# Designing a minibinder against a Bacillota DUF3783 protein

A phenylalanine near the C-terminus of the target, a DUF3783 domain-containing protein from Bacillota, offers its aromatic ring to the starting binder's first two helices. The 66-residue binder also meets the target through its third helix and the loop that follows.

Target sequence: MAQIILTFGLGKEKIKVVRSIAQKNRIQIKEISRKDYNQKLGAIAGIQGFAKEKVIYNGPDFPLEMIVFSGIDSAQIDSFLADYKQTGAQTVPLKAIITPQNIFWTVEALFKELWKEHLHFLPE

Starting binder: MSPLLRRFVDLLLEFRENGSSPATRRELRRLKDEIVRRAKEDPAFKKEMRAVRRMHGFNVGPFDEL

Backbone model:
């Protein structure tokens, strides 16, 4: 499985930081456009056996930035997080890895679950 | 898995599937505070917490600064 960092709606500064870290570690980066938010995670990560839907996403843009790691182990994720923090750039609020379970979820479904968790941990 | 983490993950999975009562949300916030505190003091716990959360596909971001 290829090592890929998928990005969703990152601003120009944050995408430059992520691209720099990915290039340093020889990890592919793929910016996913809104039209693909109805696609399964396995499909956008290029995993064999996942077909893309022909219908594009017509829903709203995501209100929060998201990063998804595919084929990247825990040590590599720890290194990414440390490198990102050292740059001083603002934190990307939503980050997850592709798992055997969520690989079948659409991008939108993953976003909604991460957003729900994120909002829950904000102060009341 | 430590009992604290098991409880936290169980509640998070319930929250994912069903939403949560105000009591459950309060308990999740309390458990998060305890997990953060323990992770700062115990590197082995921190490693286990990260691995378990990542395995379940939870948001990595809340614990990036630990």
């Amino acid at each position: 499985m290829a090592q890929i960092i998928l990005t969703f709606g990152l601003g120009k500064e944050k995408i430059k930081v992520v691209r720099s870290i990915a290039q340093k570690n020889r990890i592919q980066i793929k910016e996913i456009s809104r039209k693909d938010y109805n696609q399964k995670l396995g499909a956008i990560a290029g995993i064999q056996g996942f077909a893309k839907e022909k219908v594009i996403y017509n829903g709203p843009d995501f209100p929060l930035e998201m990063i998804v790691f595919s084929g990247i182990d825990s040590a590599q994720i720890d290194s990414f997080l440390a490198d990102y923090k050292q740059t001083g750039a603002q934190t990307v609020p939503l980050k997850a890895i592709i798992t055997p379970q969520n690989i079948f979820w659409t991008v939108e479904a993953l976003f909604k679950e991460l957003w729900k968790e994120h909002l829950h941990f904000l102060p009341e | 898995m430590s009992p604290l983490l098991r409880r936290f993950v169980d509640l998070l999975l319930e929250f994912r599937e069903n939403g949560s009562s105000p009591a459950t949300r309060r308990e999740l916030r309390r458990l998060k505070d305890e997990i953060v505190r323990r992770a700062k003091e115990d590197p082995a716990f921190k490693k286990e917490m990260r691995a378990v959360r990542r395995m379940h596909g939870f948001n990595v971001g809340p614990f990036d600064e630990l």

All structures and outcomes here are computed, and none has been checked by experiment. Each trial edits the parent sequence, the best design so far, and is compared with it. Residues numbered up to 66 are the binder's, and all higher numbers are the target's.

## Trial 1: Val60Ile

Binder Val60, in the C-terminal loop, rests against target Lys95 and shares a backbone hydrogen bond with it. Isoleucine comes out ahead in the prediction and is kept. It preserves both interactions and also reaches target Phe69, Ile77 and Ala96, so its extra carbon probably fills a hydrophobic hollow.

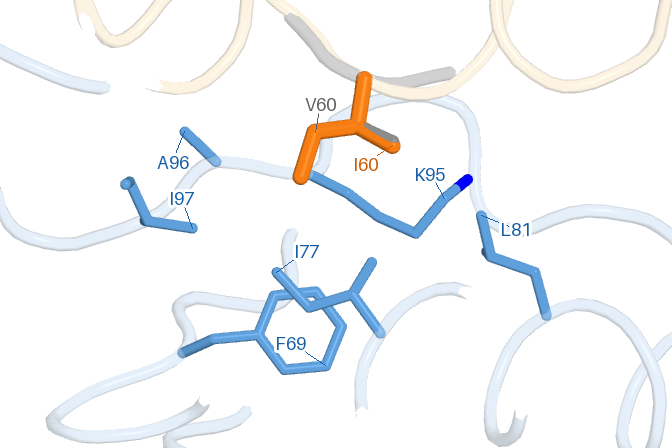
Val60Ile near target Phe69, Ile77, Lys95 and Ala96, with the old side chain gray, the new one orange and target residues blue. The close-ups each come from a single predicted structure, whose polar contacts are dashed; some don't hold up in repeat predictions, and the text doesn't count them.

## Trial 2: Leu12Met

Leu12 in helix 1 lies against target Phe121. With methionine the design is predicted to bind far better, and the edit joins the parent sequence. Met12 touches target Glu117 as well as Phe121, suggesting that a longer, flexible chain follows this helix surface more closely.

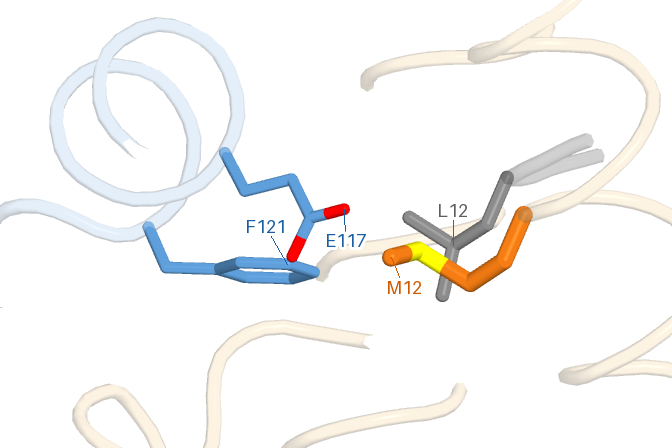
Leu12Met beside target Glu117 and Phe121.

## Trial 3: Glu34Ala

Glu34 in helix 2 has no lasting contact with the target. Alanine is predicted to be tolerated, with essentially no change, and is not adopted. It also stays out of the interface, which may explain the result, although binder Arg54 gains contact with target Ile97.

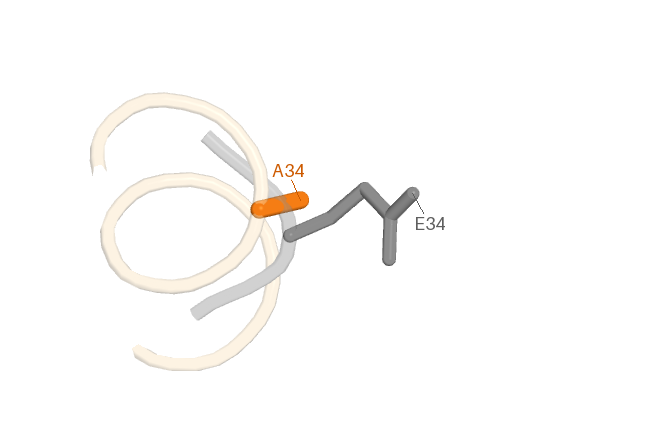
Glu34Ala, with no target residue near enough to draw.

## Trial 4: Arg50His/Phe58Ile/Ile60Asp/Asp64Tyr

Arg50 and Asp64 form salt bridges with target Asp78 and Lys95, respectively. Ile60 contacts Phe69 and Lys95, while Phe58 only grazes the target. The combination is predicted to be severely damaging and is dropped. No reliable binding position emerges. Losing both bridges and placing a charge in a hydrophobic spot are plausible causes that cannot be separated here.

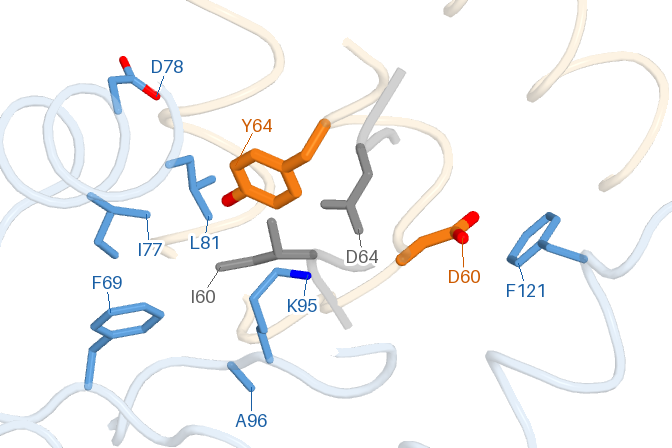
Asp64Tyr and Ile60Asp overlaid on the earlier pose, near target Phe69, Leu81 and Lys95.

## Trial 5: Arg25Asn/Ala51Asn/Ile60Leu/Gly61Val

Arg25 touches target His120, Ile60 meets Phe69 and Lys95, Gly61 skims Pro93 and Lys95, and Ala51 has no regular partner. This variant is a far poorer predicted binder and is set aside. Asn25 moves to target Leu122 and Pro123, Leu60 trades its contacts for a backbone hydrogen bond to Glu117, and Asp64 loses its salt bridge. The loop appears displaced, perhaps by altered branching at 60 or lost flexibility at 61.

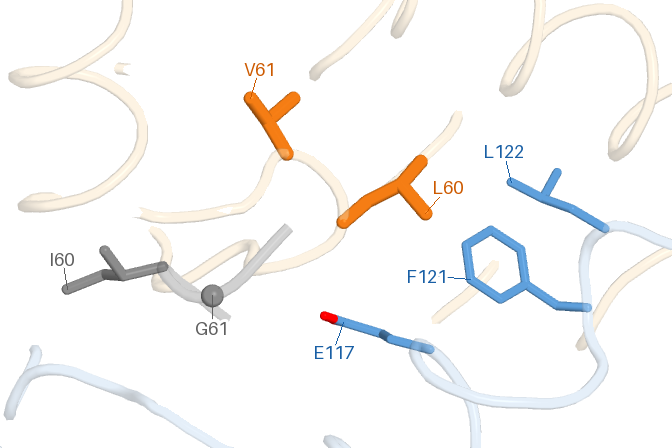
Ile60Leu and Gly61Val near target Glu117, Phe121 and Leu122, with the old binder overlaid on the new pose.

## Trial 6: Asp64Leu

Asp64 pairs with the positive charge of target Lys95. Leucine falls far behind in the prediction, so aspartate stays. The variant cannot be placed with confidence. Since leucine is similar in shape but uncharged, the salt bridge probably helps anchor the loop.

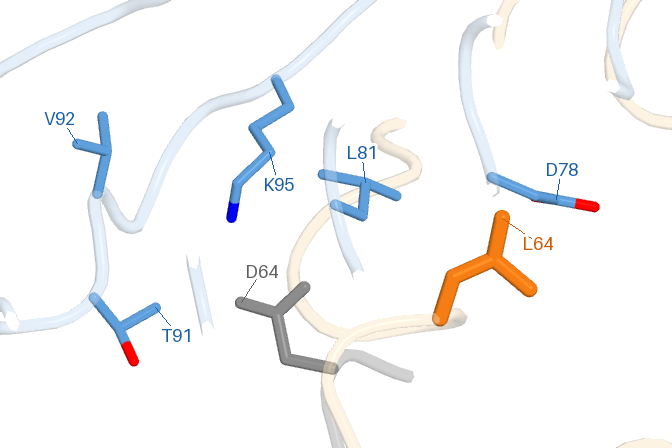
Asp64Leu near target Leu81, Thr91 and Lys95.

## Trial 7: Met12Tyr/Arg54Glu/Met55Gln/Ile60Val

Met12 touches target Glu117 and Phe121, while Arg54 engages Ser74, Ile77 and Asp78. Met55 brushes Ile97 and Thr99, and Ile60 meets Phe69 and Lys95. Predicted binding is much worse, and the edits are discarded. The pose is uncertain. Glu54 may be repelled by target Asp78, but two earlier gains are also removed.

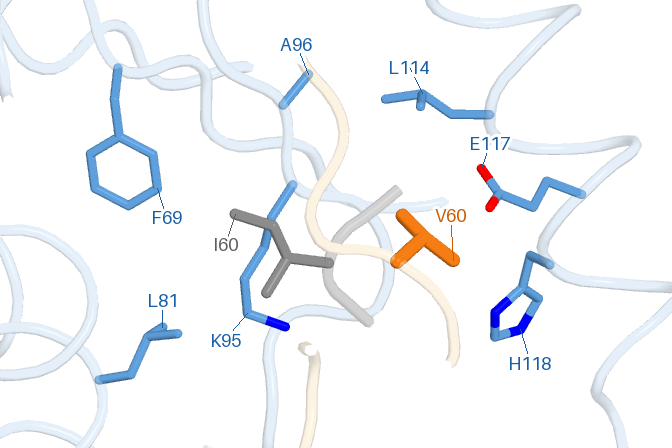
Ile60Val near target Phe69, Lys95 and Ala96.

## Trial 8: Pro62Tyr

Loop residue Pro62 sits against target Phe121. Tyrosine makes a poorer predicted binder and is not kept. It finds no stable partner, and target Lys95 switches its salt bridge from binder Asp64 to Glu65. Proline's rigid ring may help set the loop's shape.

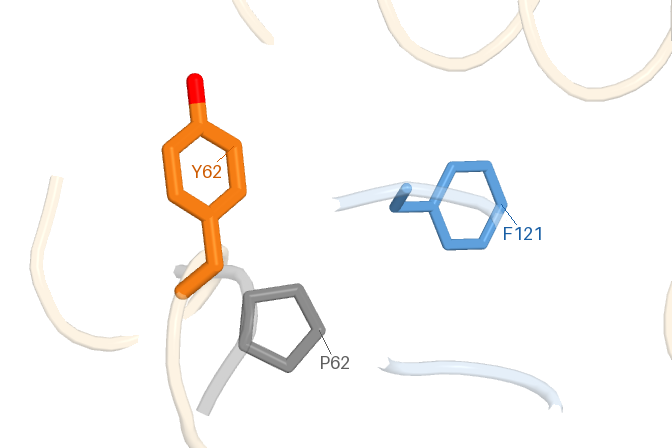
Pro62Tyr beside target Phe121.

## Trial 9: Arg16Lys/Met55Leu/Asn59Glu/Ile60Met

Arg16 lies against target Trp105 and Glu113, and Met55 skims Ile97 and Thr99. Asn59 hydrogen-bonds to the backbone of Pro93 and Lys95, while Ile60 contacts Phe69 and Lys95. The set comes out far behind in the prediction and is dropped. Its placement is unresolved. One possible cause is that glutamate cannot donate hydrogen bonds as asparagine's amide can.

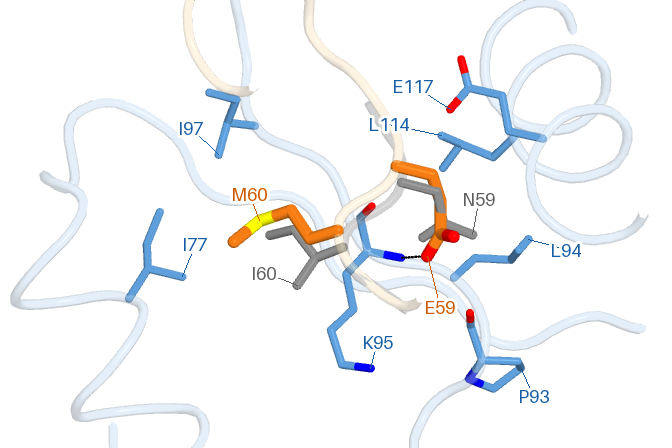
Asn59Glu and Ile60Met near target Pro93, Leu94, Lys95 and Glu117.

## Trial 10: Glu17Arg/Thr24Glu/Glu34Ala/Met55Arg

Glu17, Thr24 and Glu34 lack persistent target contacts, and Met55 lightly touches Ile97 and Thr99. Together the edits are predicted to be advantageous, and all four enter the parent sequence. Arg55 just reaches target Gln101, and the others remain unengaged. Binder Arg16 leaves Trp105, gaining a salt bridge with Glu117 and a backbone hydrogen bond to Lys116. The higher net charge may suit the site's acidic residues, but no single edit can be credited.

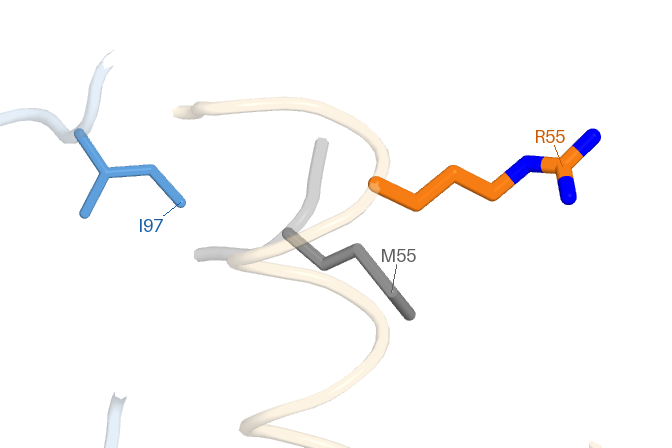
Met55Arg near target Ile97.

## Trial 11: Arg50Thr

Arg50 in helix 3 lies across target Ser74 and Ala75 and pairs with Asp78. The threonine variant is predicted to bind worse, so arginine remains. Thr50 makes no lasting contact, and binder Arg53 loses Asp78 and Ile97. Threonine presumably lacks both the reach and the charge for this patch.

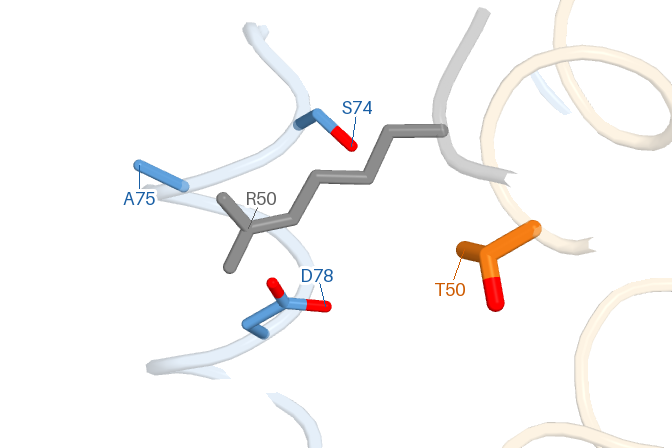
Arg50Thr near target Ser74, Ala75 and Asp78.

## Trial 12: Arg25Leu/Leu28Phe/Ile60Gln/Leu66Lys

Arg25 engages target His120 and Glu124, Leu28 touches Phe121, Ile60 meets Phe69, Lys95 and Ala96, and Leu66 grazes Lys85. The result is a much poorer predicted binder, and the parent sequence stands. No dependable pose is found. A polar group at 60 and the loss of the charge facing Glu124 could both contribute.

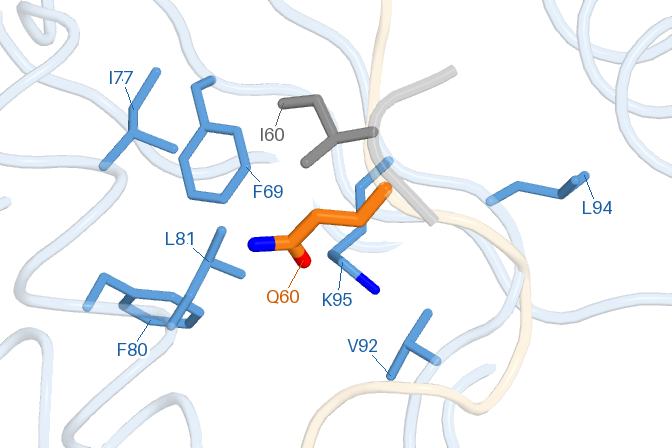
Ile60Gln overlaid on the earlier pose, near target Phe69, Ile77 and Lys95.

## Trial 13: Phe15Leu/Arg16Pro/Arg25Glu/Leu28Val

Phe15 and Arg25 touch target His120, and Leu28 touches Phe121. Arg16 forms salt bridges with Glu113 and Glu117, as Arg25 does with Glu124. These edits are predicted to be highly damaging and are not retained. Pro16 merely brushes Lys116, to which Leu15 makes a backbone hydrogen bond, while Glu25 and Val28 meet His120. Binder Met12 loses Phe121. The missing salt bridges and proline's strain on helix 1 are likely costs.

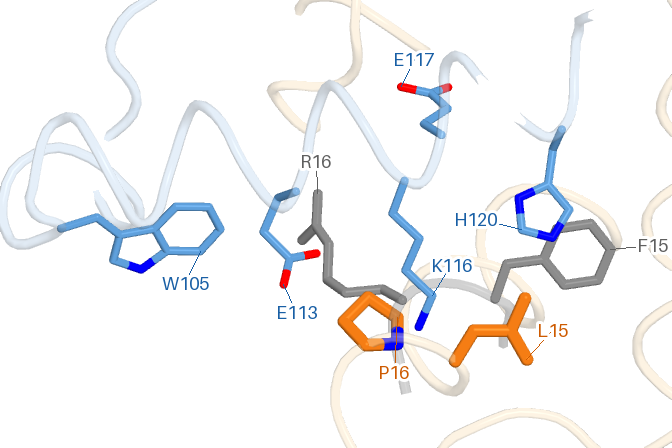
Arg16Pro and Phe15Leu near target Glu113, Lys116, Glu117 and His120.

## Trial 14: Pro62Glu

Pro62 still rests on target Phe121. Glutamate comes out behind in the prediction and is dropped. It keeps that contact, but binder Arg50 loses Ser74, and Arg53 loses Asp78 and Ile97. A looser loop may let helix 3 shift.

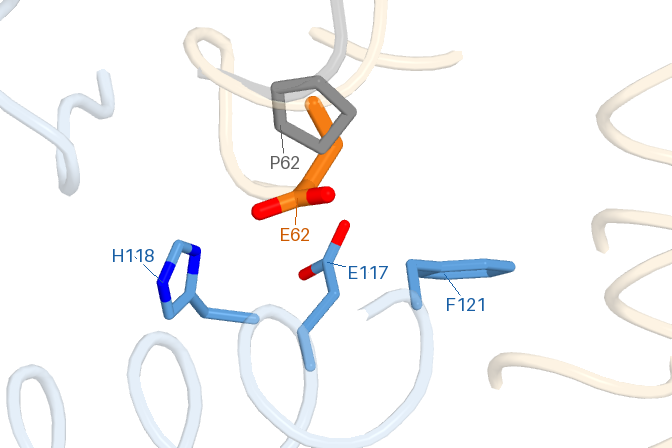
Pro62Glu near target Glu117, His118 and Phe121.

## Trial 15: Arg16Tyr/Arg29Val/Arg50Lys/Arg55Thr

Arg16 pairs with target Glu113 and Glu117, and Arg50 with Asp78. Arg29 contacts Phe121 and the Leu122 backbone, while Arg55 skims Gln101. The variant is predicted to bind far worse, so the arginines stay. It has no well-defined pose. Removing positive charge opposite acidic target residues is a plausible cause.

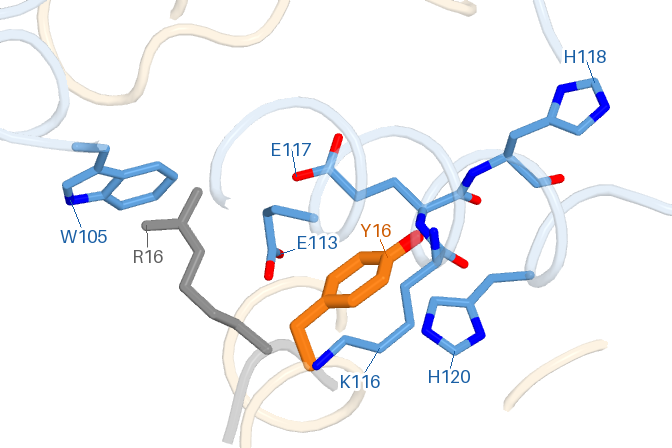
Arg16Tyr overlaid on the earlier pose, near target Trp105, Glu113 and Glu117.

## Trial 16: Leu13Asp/Arg17Glu/Arg55Gln/His56Phe

Leu13 and Arg17 have no regular target partners, while Arg55 grazes Gln101 and His56 grazes Thr99. The prediction puts this variant far behind, and it is discarded. The new residues touch the target faintly at most, although binder Arg16 loses its packing against Glu113 and Asp64 its contact with Thr91. These small changes do not explain so large a drop.

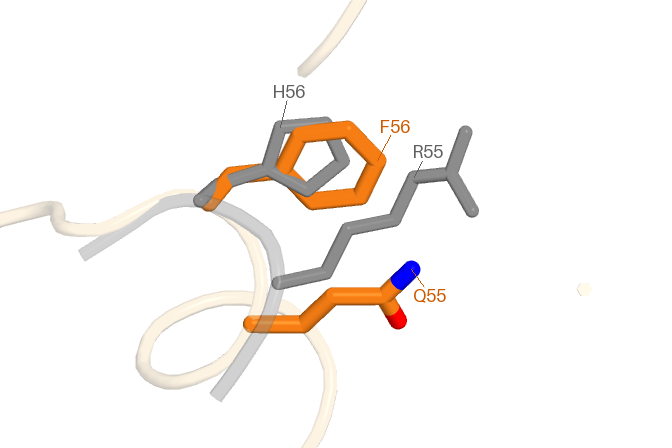
Arg55Gln and His56Phe, with no target residue within drawing range.

## Trial 17: Pro62Ser

Serine replaces the proline that leans on target Phe121. The edit is predicted to be damaging and is not kept. Ser62 retains the contact and adds a hydrogen bond to target Glu117, but binder Arg16 loses its bonds to Lys116 and Glu117. With tyrosine and glutamate also behind, proline's backbone restraint seems the likeliest explanation.

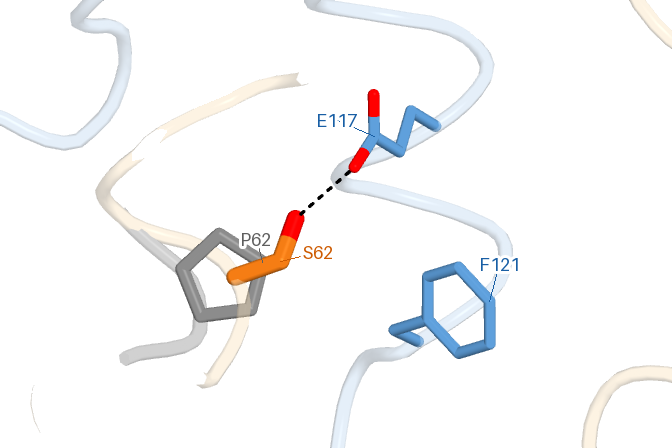
Pro62Ser beside target Glu117 and Phe121.

## Trial 18: Arg25Asn/Leu28His/Gly57Tyr/Glu65Asp

Arg25 engages target His120 and Glu124, and Leu28 touches Phe121. Gly57 skims Ala96, Ile97, Thr99 and Leu114, and Glu65 brushes Lys85. A far poorer predicted binder results, leaving the parent sequence unchanged. His28 hydrogen-bonds to His120 and Tyr57 meets Phe121, but Asn25 makes no salt bridge with Glu124. Tyrosine may also be too bulky for the space glycine occupies.

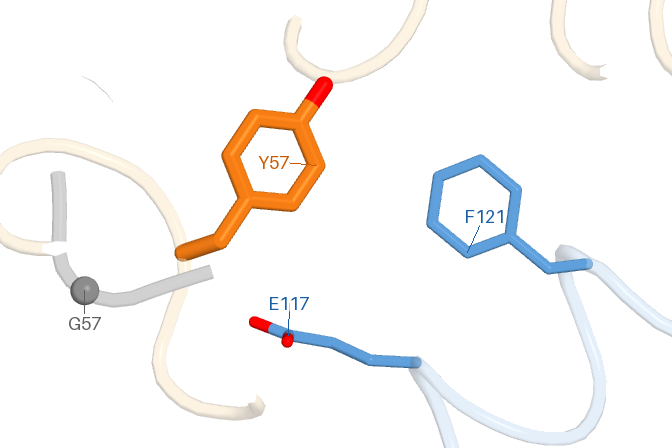
Gly57Tyr near target Glu117 and Phe121, with the old binder overlaid on the new pose.

## The final design

The best design, from trial 10, carries Leu12Met/Glu17Arg/Thr24Glu/Glu34Ala/Met55Arg/Val60Ile. It is predicted to bind far better than the start, and its interface is modelled with confidence.

Final binder: MSPLLRRFVDLMLEFRRNGSSPAERRELRRLKDAIVRRAKEDPAFKKEMRAVRRRHGFNIGPFDEL

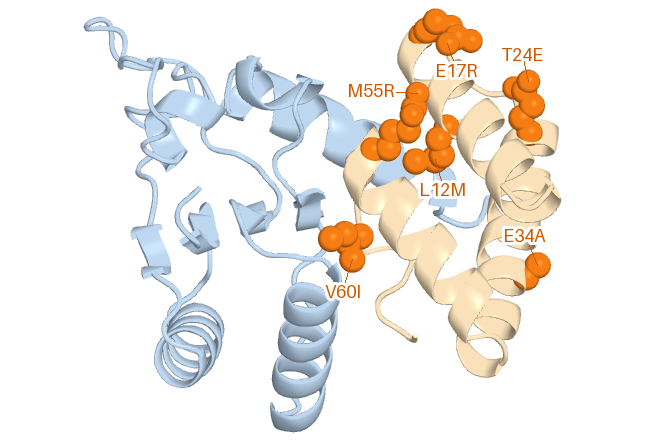
The final complex, with the target pale blue, the binder pale orange and side chains that differ from the start as orange spheres.

## What this target wants from a binder

Around target His120 and Phe121, the predictions favor nonpolar side chains: binder Phe8, Phe15, Leu28 and the flexible Met12. Beside the target strand bearing Lys95, they favor a loop with an amide at 59 to bond to the target backbone, isoleucine at 60 to reach Phe69, proline at 62 and aspartate at 64 to pair with Lys95. Arginines suit the acidic patches, with Arg16 facing target Glu113 and Glu117, Arg25 facing Glu124, and Arg50 and Arg53 facing Asp78.

Single edits support the choices at 12, 50, 60, 62 and 64, while the rest are inferred from contacts or combined edits. The predictions argue against replacing Pro62, removing the charge at 64 or putting a short, neutral residue at 50. Less directly, they disfavor polar residues at 60 and the loss of interface arginines.